Target sequence, a carrier domain-containing protein from Streptomyces (possibly one domain of it): MTFVPELEAPPMTVAEMTEVWTSAFGTAHLGAHDDFFDCGGHSLTAARISQQIEVLTGVRLPALAVFDNPTPAGLTQVVNRTLQHTAGRS

Starting binder sequence, a nanobody (VHH): EVQLVESGGGVVQPGGSLRLSCAASGFTISKHLTYWYRQAAGIERELIASITALDKPNYADSVKGRFTISRDNSENTMYLQMNSLRAEDTGLYYCVKKTYSDDWYEEDIEVWGQGTLVTVSS

Predicted starting complex, target first:
């Protein structure tokens, strides 16, 4: 039985992701299920979100990942799955 | 304007410990993604530790359980505590800051310190 101690950073929360989006869109009224495109998102907005996610988590997502997961809740799941895969690499 | 200065390197026996410092100027270290890299002679630079703006550390498998990254935000300084040092830990250690040049560019821009030398020998 092999026990491997956990040294990885904790997952990103939806609240943290919502704040990333709030900053990128420049608005105070974003919820976890608000759609990126309905909020007026475009390629520059996606780049800002991707950059800030990297600053907060170390995960660099392409802009396409934002387009494909266009809510804070959905994008959070993508980031956390990526963190899990990086930590579990064998 | 943006500068990183490493210190604390030296000669140590296997099993020993060292603490490296990375003094930052021109930016607030707690608000950025920062890294420790190392480079042994004849080998590519290796990313060994990082810490995010959320204080989330990450480590390369080669150093997990032996090295600890931390920050002192009042001193605008990042640290690397290195324990249980081995001969293969010998190398030049750099701190690095991730920077983005502009919203239209998705280029990675890194600011590097000059490095501090760690020698682990018996």
């Amino acid at each position: 039985m092999t026990f491997v101690p956990e040294l990885e950073a904790p997952p990103m929360t939806v609240a943290e992701m919502t704040e990333v989006w709030t900053s990128a869109f420049g608005t105070a009224h974003l919820g976890a299920h608000d759609d990126f495109f309905d909020c007026g998102g475009h390629s520059l907005t996606a780049a800002r979100i991707s950059q800030q996610i990297e600053v907060l988590t170390g995960v660099r997502l392409p802009a396409l990942a934002v387009f494909d997961n266009p809510t804070p809740a959905g994008l959070t799941q993508v980031v956390n799955r990526t963190l899990q895969h990086t930590a579990g690499r064998s | 304007e943006v500068q990183l200065v490493e210190s604390g390197g030296g000669v140590v026996q296997p099993g020993g410990s060292l603490r490296l410092s990375c003094a930052a100027s021109g930016f607030t270290i707690s608000k950025h993604l920062t890294y420790w890299y190392r480079q042994a002679a004849g080998i590519e630079r290796e990313l060994i530790a990082s810490i995010t703006a959320l204080d989330k550390p990450n480590y390369a498998d080669s150093v997990k359980g032996r090295f600890t990254i931390s920050r002192d935000n009042s001193e605008n300084t990042m640290y690397l505590q290195m324990n249980s040092l081995r001969a293969e830990d010998t190398g030049l250690y750099y701190c690095v800051k991730k920077t983005y040049s502009d919203d239209w560019y998705e280029e990675d821009i890194e600011v590097w310190g000059q490095g501090t030398l760690v020698t682990v020998s018996s």

The target site combined helical residues, including Leu44, Arg48, Gln51, Glu54 to Thr57 and Leu83, with loops at Ala9 to Met12 and Ala87 to Ser90. Numbering is sequential along each chain, and all replacements were in the binder. Structures and binding effects alike were computed rather than measured, so they may be mistaken.

## Mutant 1

Together, p.Leu54Phe in CDR2 and p.Lys98Asn in CDR3 were expected to hurt binding relative to the start. Neither design could be placed reliably on the target, so contacts offered no explanation.

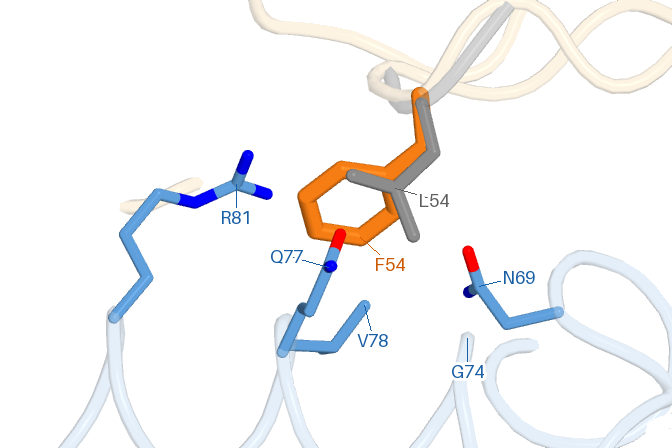
Binder p.Leu54Phe near target Asn69, Gln77 and Arg81, with the old binder overlaid on the new pose (old side chain gray, new orange, target residues blue). In every panel, a dashed line is a polar contact in that particular model; only those that persist from model to model count as bonds in the text.

## Mutant 2

The predicted effect of p.Thr52Tyr and p.Ala53Tyr in CDR2, with p.Asp108Glu in CDR3, was negative. Two small neighbours became bulky aromatics, but the binding geometry remained uncertain and the cause unclear.

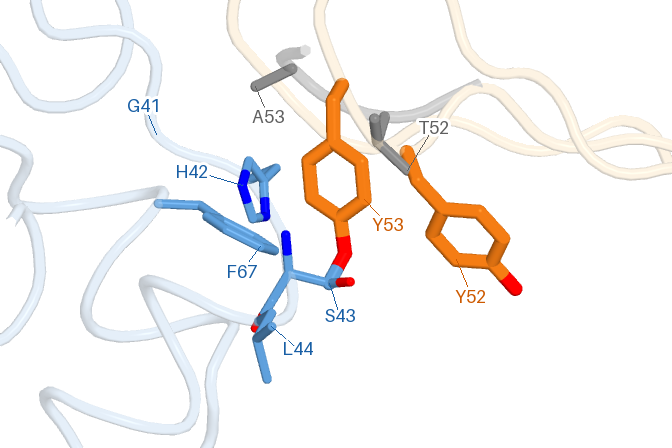
Binder p.Thr52Tyr and p.Ala53Tyr near target His42, Leu44 and Phe67, with the old binder overlaid on the new pose.

## Mutant 3

Pairing p.Thr52Trp with p.Asp103Glu in CDR3 was expected to hurt. Both side chains grew, again without dependable contacts to interpret. The start remained the best design so far.

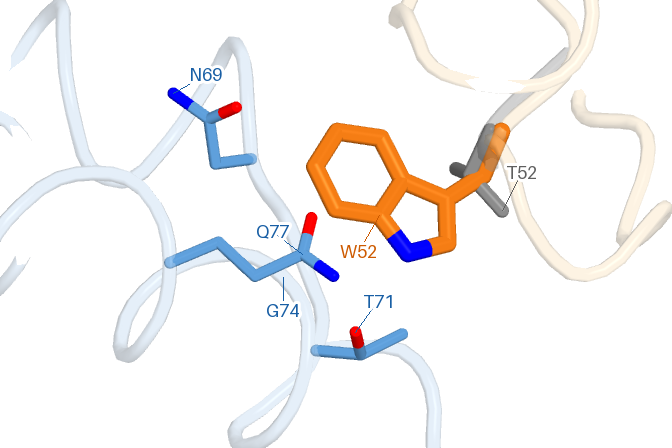
Binder p.Thr52Trp near target Asn69, Thr71 and Gln77, with the old binder overlaid on the new pose.

## Mutant 4

The replacements p.Lys56Tyr in CDR2 and p.Trp104Leu in CDR3 were expected to help. The binder now took a defined position, with Tyr56 against target Ala9 and Pro10, and Leu104 against target Ser43 and Leu44. An aromatic ring plausibly suited the nonpolar alanine and proline better than a charged lysine, although either replacement could have produced the gain. Both were carried forward.

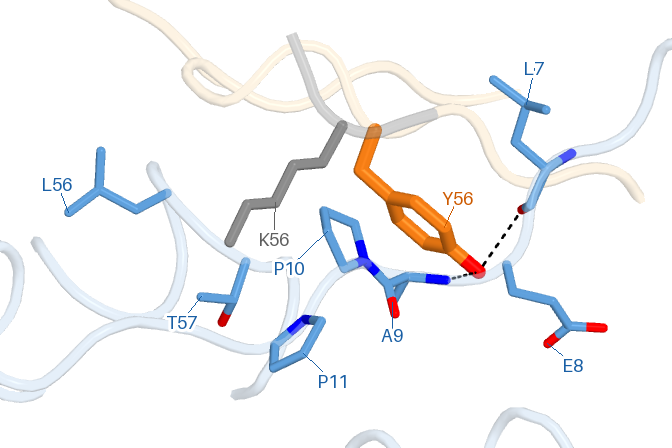
Binder p.Lys56Tyr beside target Ala9, Pro10 and Thr57.

## Mutant 5

Adding p.Pro57Thr in CDR2 and p.Asp103Asn had a strongly positive predicted effect. Neither old residue had made a lasting contact; Thr57 only grazed target Ala87 and Gly88, and Asn103 remained unengaged.

Nearby, however, binder Leu54 gained a backbone hydrogen bond with target Leu56, while binder Tyr56 hydrogen-bonded to the backbone of target Met12 and reached target Leu83. Removing a rigid proline may have let CDR2 settle more closely, but that replacement was not tested alone. This became the best design so far.

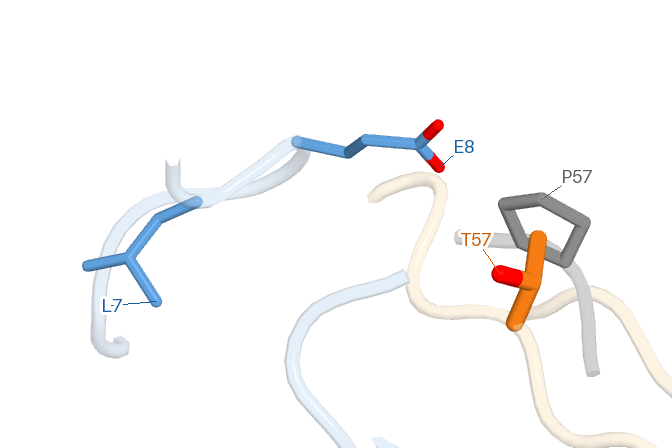
Binder p.Pro57Thr with target Leu7 and Glu8.

## Mutant 6

Combining p.Leu33Lys in CDR1 with p.Tyr56Gln and p.Asp108Gln was expected to hurt greatly. Previously, binder Leu33 had rested on target Glu54, Asp108 had formed a salt bridge with target Arg60, and Tyr56 had lain among target Ala9, Pro10, Thr57 and Leu83. The mutant had no reliable placement, perhaps because it gave up nonpolar packing and a charge pair together.

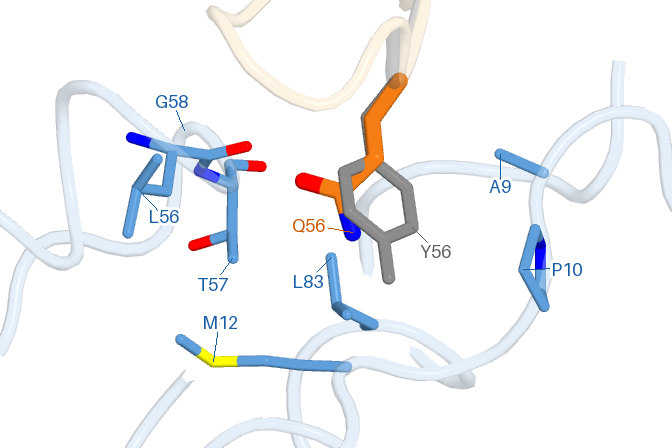
Binder p.Tyr56Gln, overlaid on the earlier pose, near target Ala9, Pro10 and Leu83.

## Mutant 7

With p.Thr52Ser and p.Asp55Gly, the predicted effect was about neutral. Serine kept threonine's hydroxyl and its hydrogen bond to the backbone of target Leu56, though it no longer packed against that residue. Binder position 55 made no persistent contact either way. Elsewhere, binder Lys98 gained a salt bridge with target Glu54 and Tyr100 lost a hydrogen bond to target Gln51, possibly an even trade. The mutant was not kept.

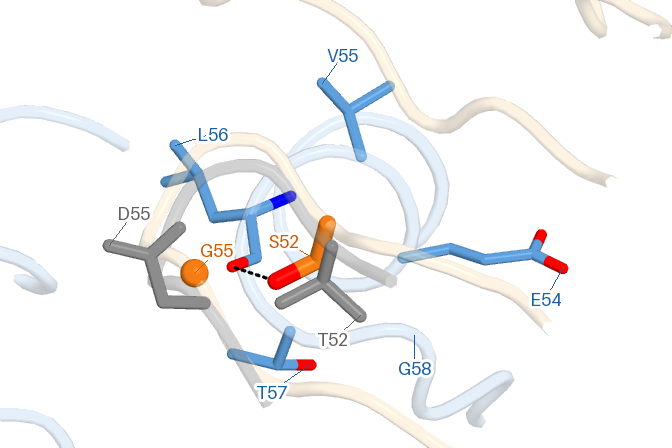
Binder p.Thr52Ser and p.Asp55Gly along target Glu54 to Gly58.

## Mutant 8

A large negative effect was predicted for p.Tyr56Asp, p.Lys98Trp and p.Leu104Val. Binder Lys98 had sat near the similarly charged target Arg60, and Leu104 had touched target Leu44, but the mutant's contacts were uncertain. A short, charged aspartate probably fitted poorly into the largely nonpolar surroundings of binder Tyr56, though the other replacements may have contributed.

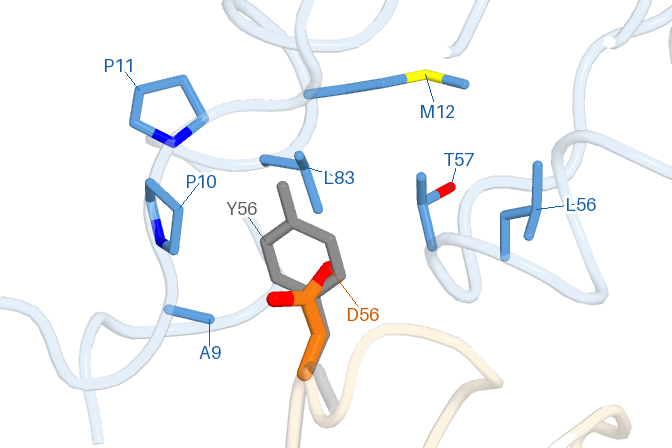
Binder p.Tyr56Asp, overlaid on the earlier pose, near target Pro10, Met12 and Leu83.

## Mutant 9

The pair p.Leu54Ile and p.Tyr56Asn was expected to hurt severely, and no trustworthy binding geometry emerged. Binder Leu54 had leaned on target Glu16 and Leu56, a fit that isoleucine's branching near the backbone might disturb. Asparagine was also probably too short to reproduce tyrosine's packing and hydrogen bonds.

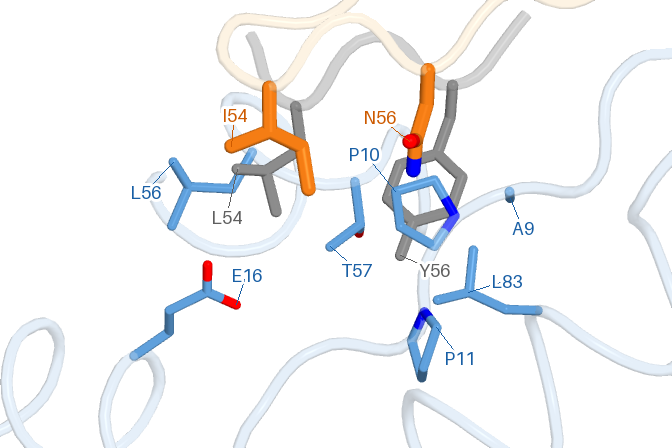
Binder p.Leu54Ile and p.Tyr56Asn near target Pro10, Glu16 and Leu56.

## Mutant 10

For p.Leu54Tyr, p.Asn58Ser and p.Leu104Asp, the predicted effect was negative. Binder Tyr54 preserved leucine's contacts, but Ser58 lost touch with target Ala87, and Asp104 with target Leu44. Those losses offered a likely explanation, since a carboxylate makes a poor partner for leucine. New packing between binder Tyr105 and target Ala47 apparently did not compensate.

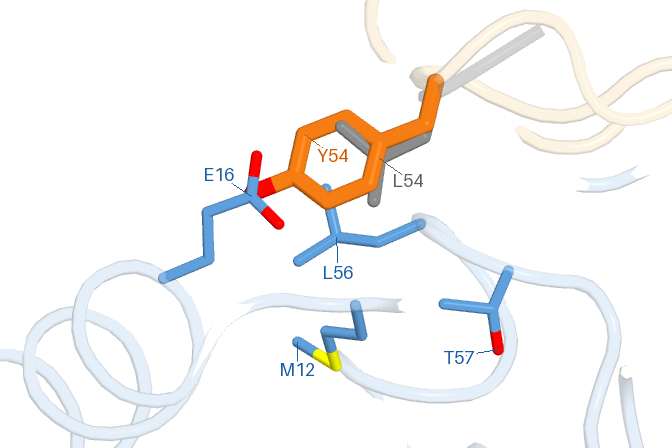
Binder p.Leu54Tyr beside target Met12, Glu16 and Leu56.

## Mutant 11

Taken together, p.Thr52Ser, p.Tyr59Trp and p.Glu110Asp were expected to help. Binder Ser52 retained the hydrogen bond to target Leu56 and the packing against target Leu56 and Thr57. Binder positions 59 and 110 had no stable contacts before or after.

Elsewhere, binder Leu33 reached target Gly58, while Tyr100 stopped packing against target Glu54. Binder Asp108 lost both its unfavorable approach to target Glu54 and its salt bridge with target Arg60. These mixed changes did not clearly explain the gain. All three replacements entered the best design so far.

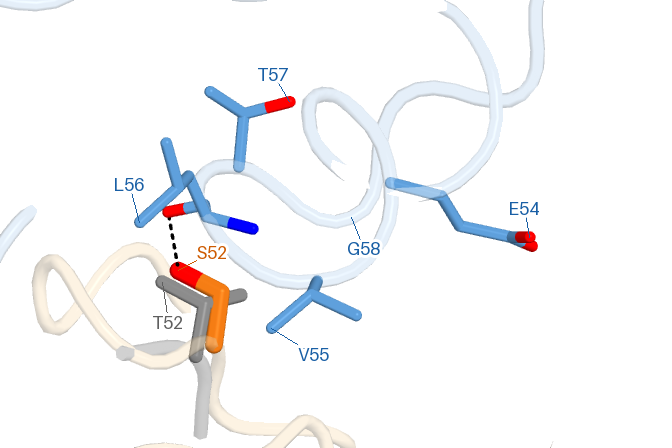
Binder p.Thr52Ser beside target Leu56 and Thr57.

## Mutant 12

The predicted effect of p.Ala53Arg with p.Tyr100Phe in CDR3 was strongly negative. Binder Arg53 kept alanine's contacts with target Val55 and Leu56. Phe100 still lay against the target helix but, lacking a hydroxyl, lost the hydrogen bonds to target Glu54 and the Gln51 backbone. That loss was a plausible cause, although arginine's bulk may also have mattered, as neighbouring Leu54 separated from target Glu16.

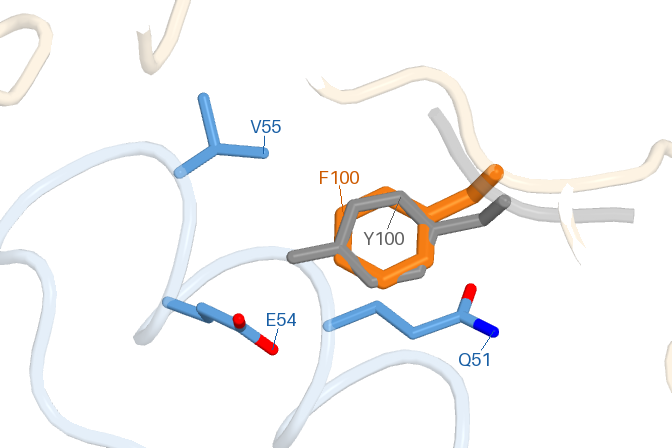
Binder p.Tyr100Phe beside target Gln51, Glu54 and Val55.

## Mutant 13

Introducing p.Leu33Ile and p.Tyr56Arg was expected to hurt substantially. The binder shifted, with Ile33 touching target Val55 instead of Glu54 and Gly58. Arg56 kept much of tyrosine's packing but lost the hydrogen bond to target Met12 and the contacts with target Ala87 and Arg89. A flexible, positive side chain may have substituted poorly for the ring, though its effect was not isolated.

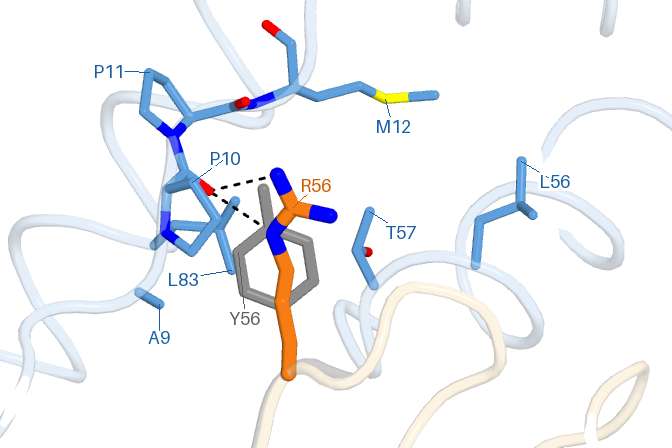
Binder p.Tyr56Arg among target Ala9 to Met12, Thr57 and Leu83.

## Mutant 14

For p.Leu33Met with p.Ala53Leu, the predicted effect was large and negative. Binder Leu33 had met target Glu54 and Gly58, while Ala53 had nestled against target Val55 and Leu56, sharing a backbone hydrogen bond with the former. Longer side chains might have crowded this close approach, but the mutant's placement was too uncertain to tell.

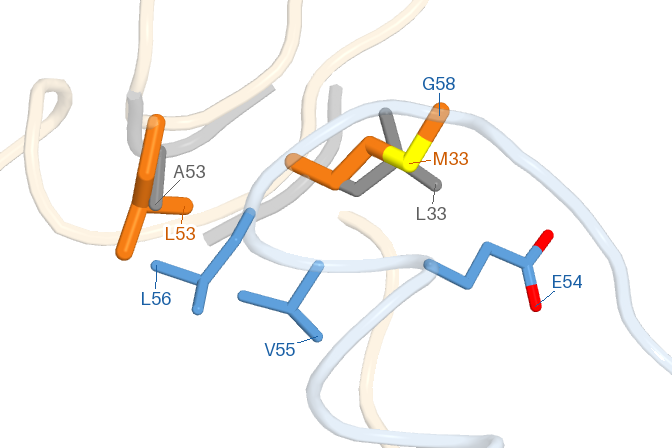
Binder p.Leu33Met and p.Ala53Leu near target Glu54, Val55 and Leu56.

## Mutant 15

The combination of p.Lys31Arg in CDR1 and p.Ser52Met was expected to hurt greatly, and it gave no dependable geometry. Binder Lys31 had only brushed target Val55, whereas Ser52 had hydrogen-bonded to target Leu56. Methionine, larger and without a hydroxyl, was therefore the likelier cause.

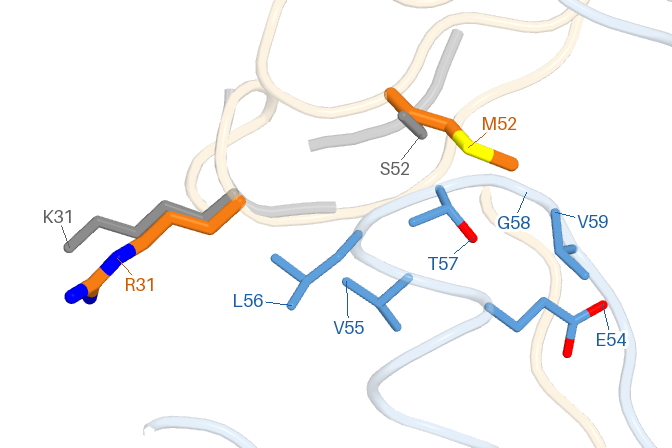
Binder p.Lys31Arg and p.Ser52Met, overlaid on the earlier pose, along target Glu54 to Val59.

## Mutant 16

A strongly negative effect was predicted for p.Asp55Gly with p.Tyr56Arg. The binder shifted, and Gly55 merely skimmed target Ala9, whereas aspartate had made backbone hydrogen bonds with target Ser90. Arg56 again lost tyrosine's bonds to target Met12 and Arg89. Because glycine had been tolerated in mutant 7, arginine seemed the main liability, although position 55 had been unengaged in that earlier background.

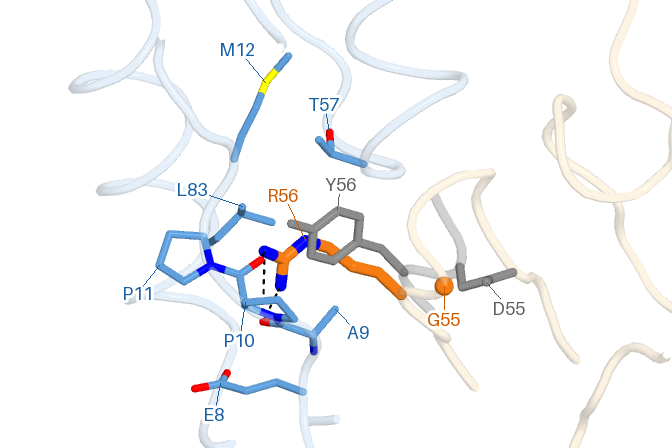
Binder p.Asp55Gly and p.Tyr56Arg near target Ala9, Pro10 and Leu83.

## The design and its target

Mutant 11 ranked best overall, with far better predicted binding than the start and a confidently modelled interface. It carried p.Thr52Ser, p.Lys56Tyr, p.Pro57Thr, p.Tyr59Trp, p.Asp103Asn, p.Trp104Leu and p.Glu110Asp.

Final sequence: EVQLVESGGGVVQPGGSLRLSCAASGFTISKHLTYWYRQAAGIERELIASISALDYTNWADSVKGRFTISRDNSENTMYLQMNSLRAEDTGLYYCVKKTYSDNLYEEDIDVWGQGTLVTVSS

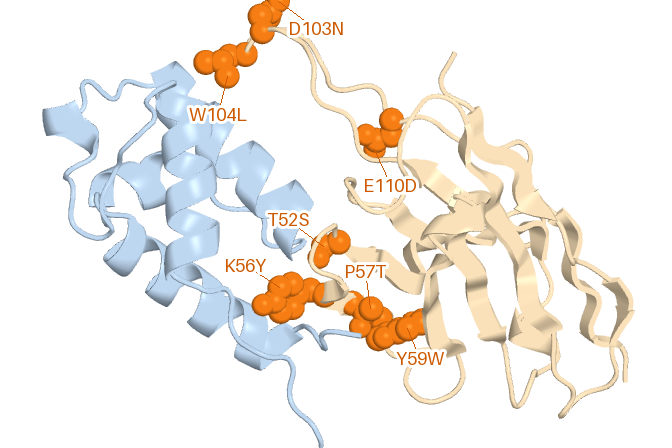
The final complex, with the target pale blue, the binder pale orange and side chains differing from the start as orange spheres.

The predictions favored an interface carried by CDR2, whose backbone hydrogen-bonded to target Val55, Leu56 and Gly88 to Ser90. In the binder, they favored serine or threonine at 52, compact alanine at 53, leucine at 54 and probably threonine over proline at 57. Tyrosine at 56 appeared central, combining ring packing with hydrogen bonds to the target backbone at Pro10 and Met12.

Support came from binder Leu33 against target Glu54 and Gly58, Tyr100 offering its hydroxyl to target Gln51 and Glu54, and nonpolar Leu104 against target Leu44. Although replacements were always tested in groups, the predictions argued against adding bulk at binder positions 52 or 53, replacing Leu33 or Tyr56, removing the hydroxyl at 100, or placing a negative charge at 104.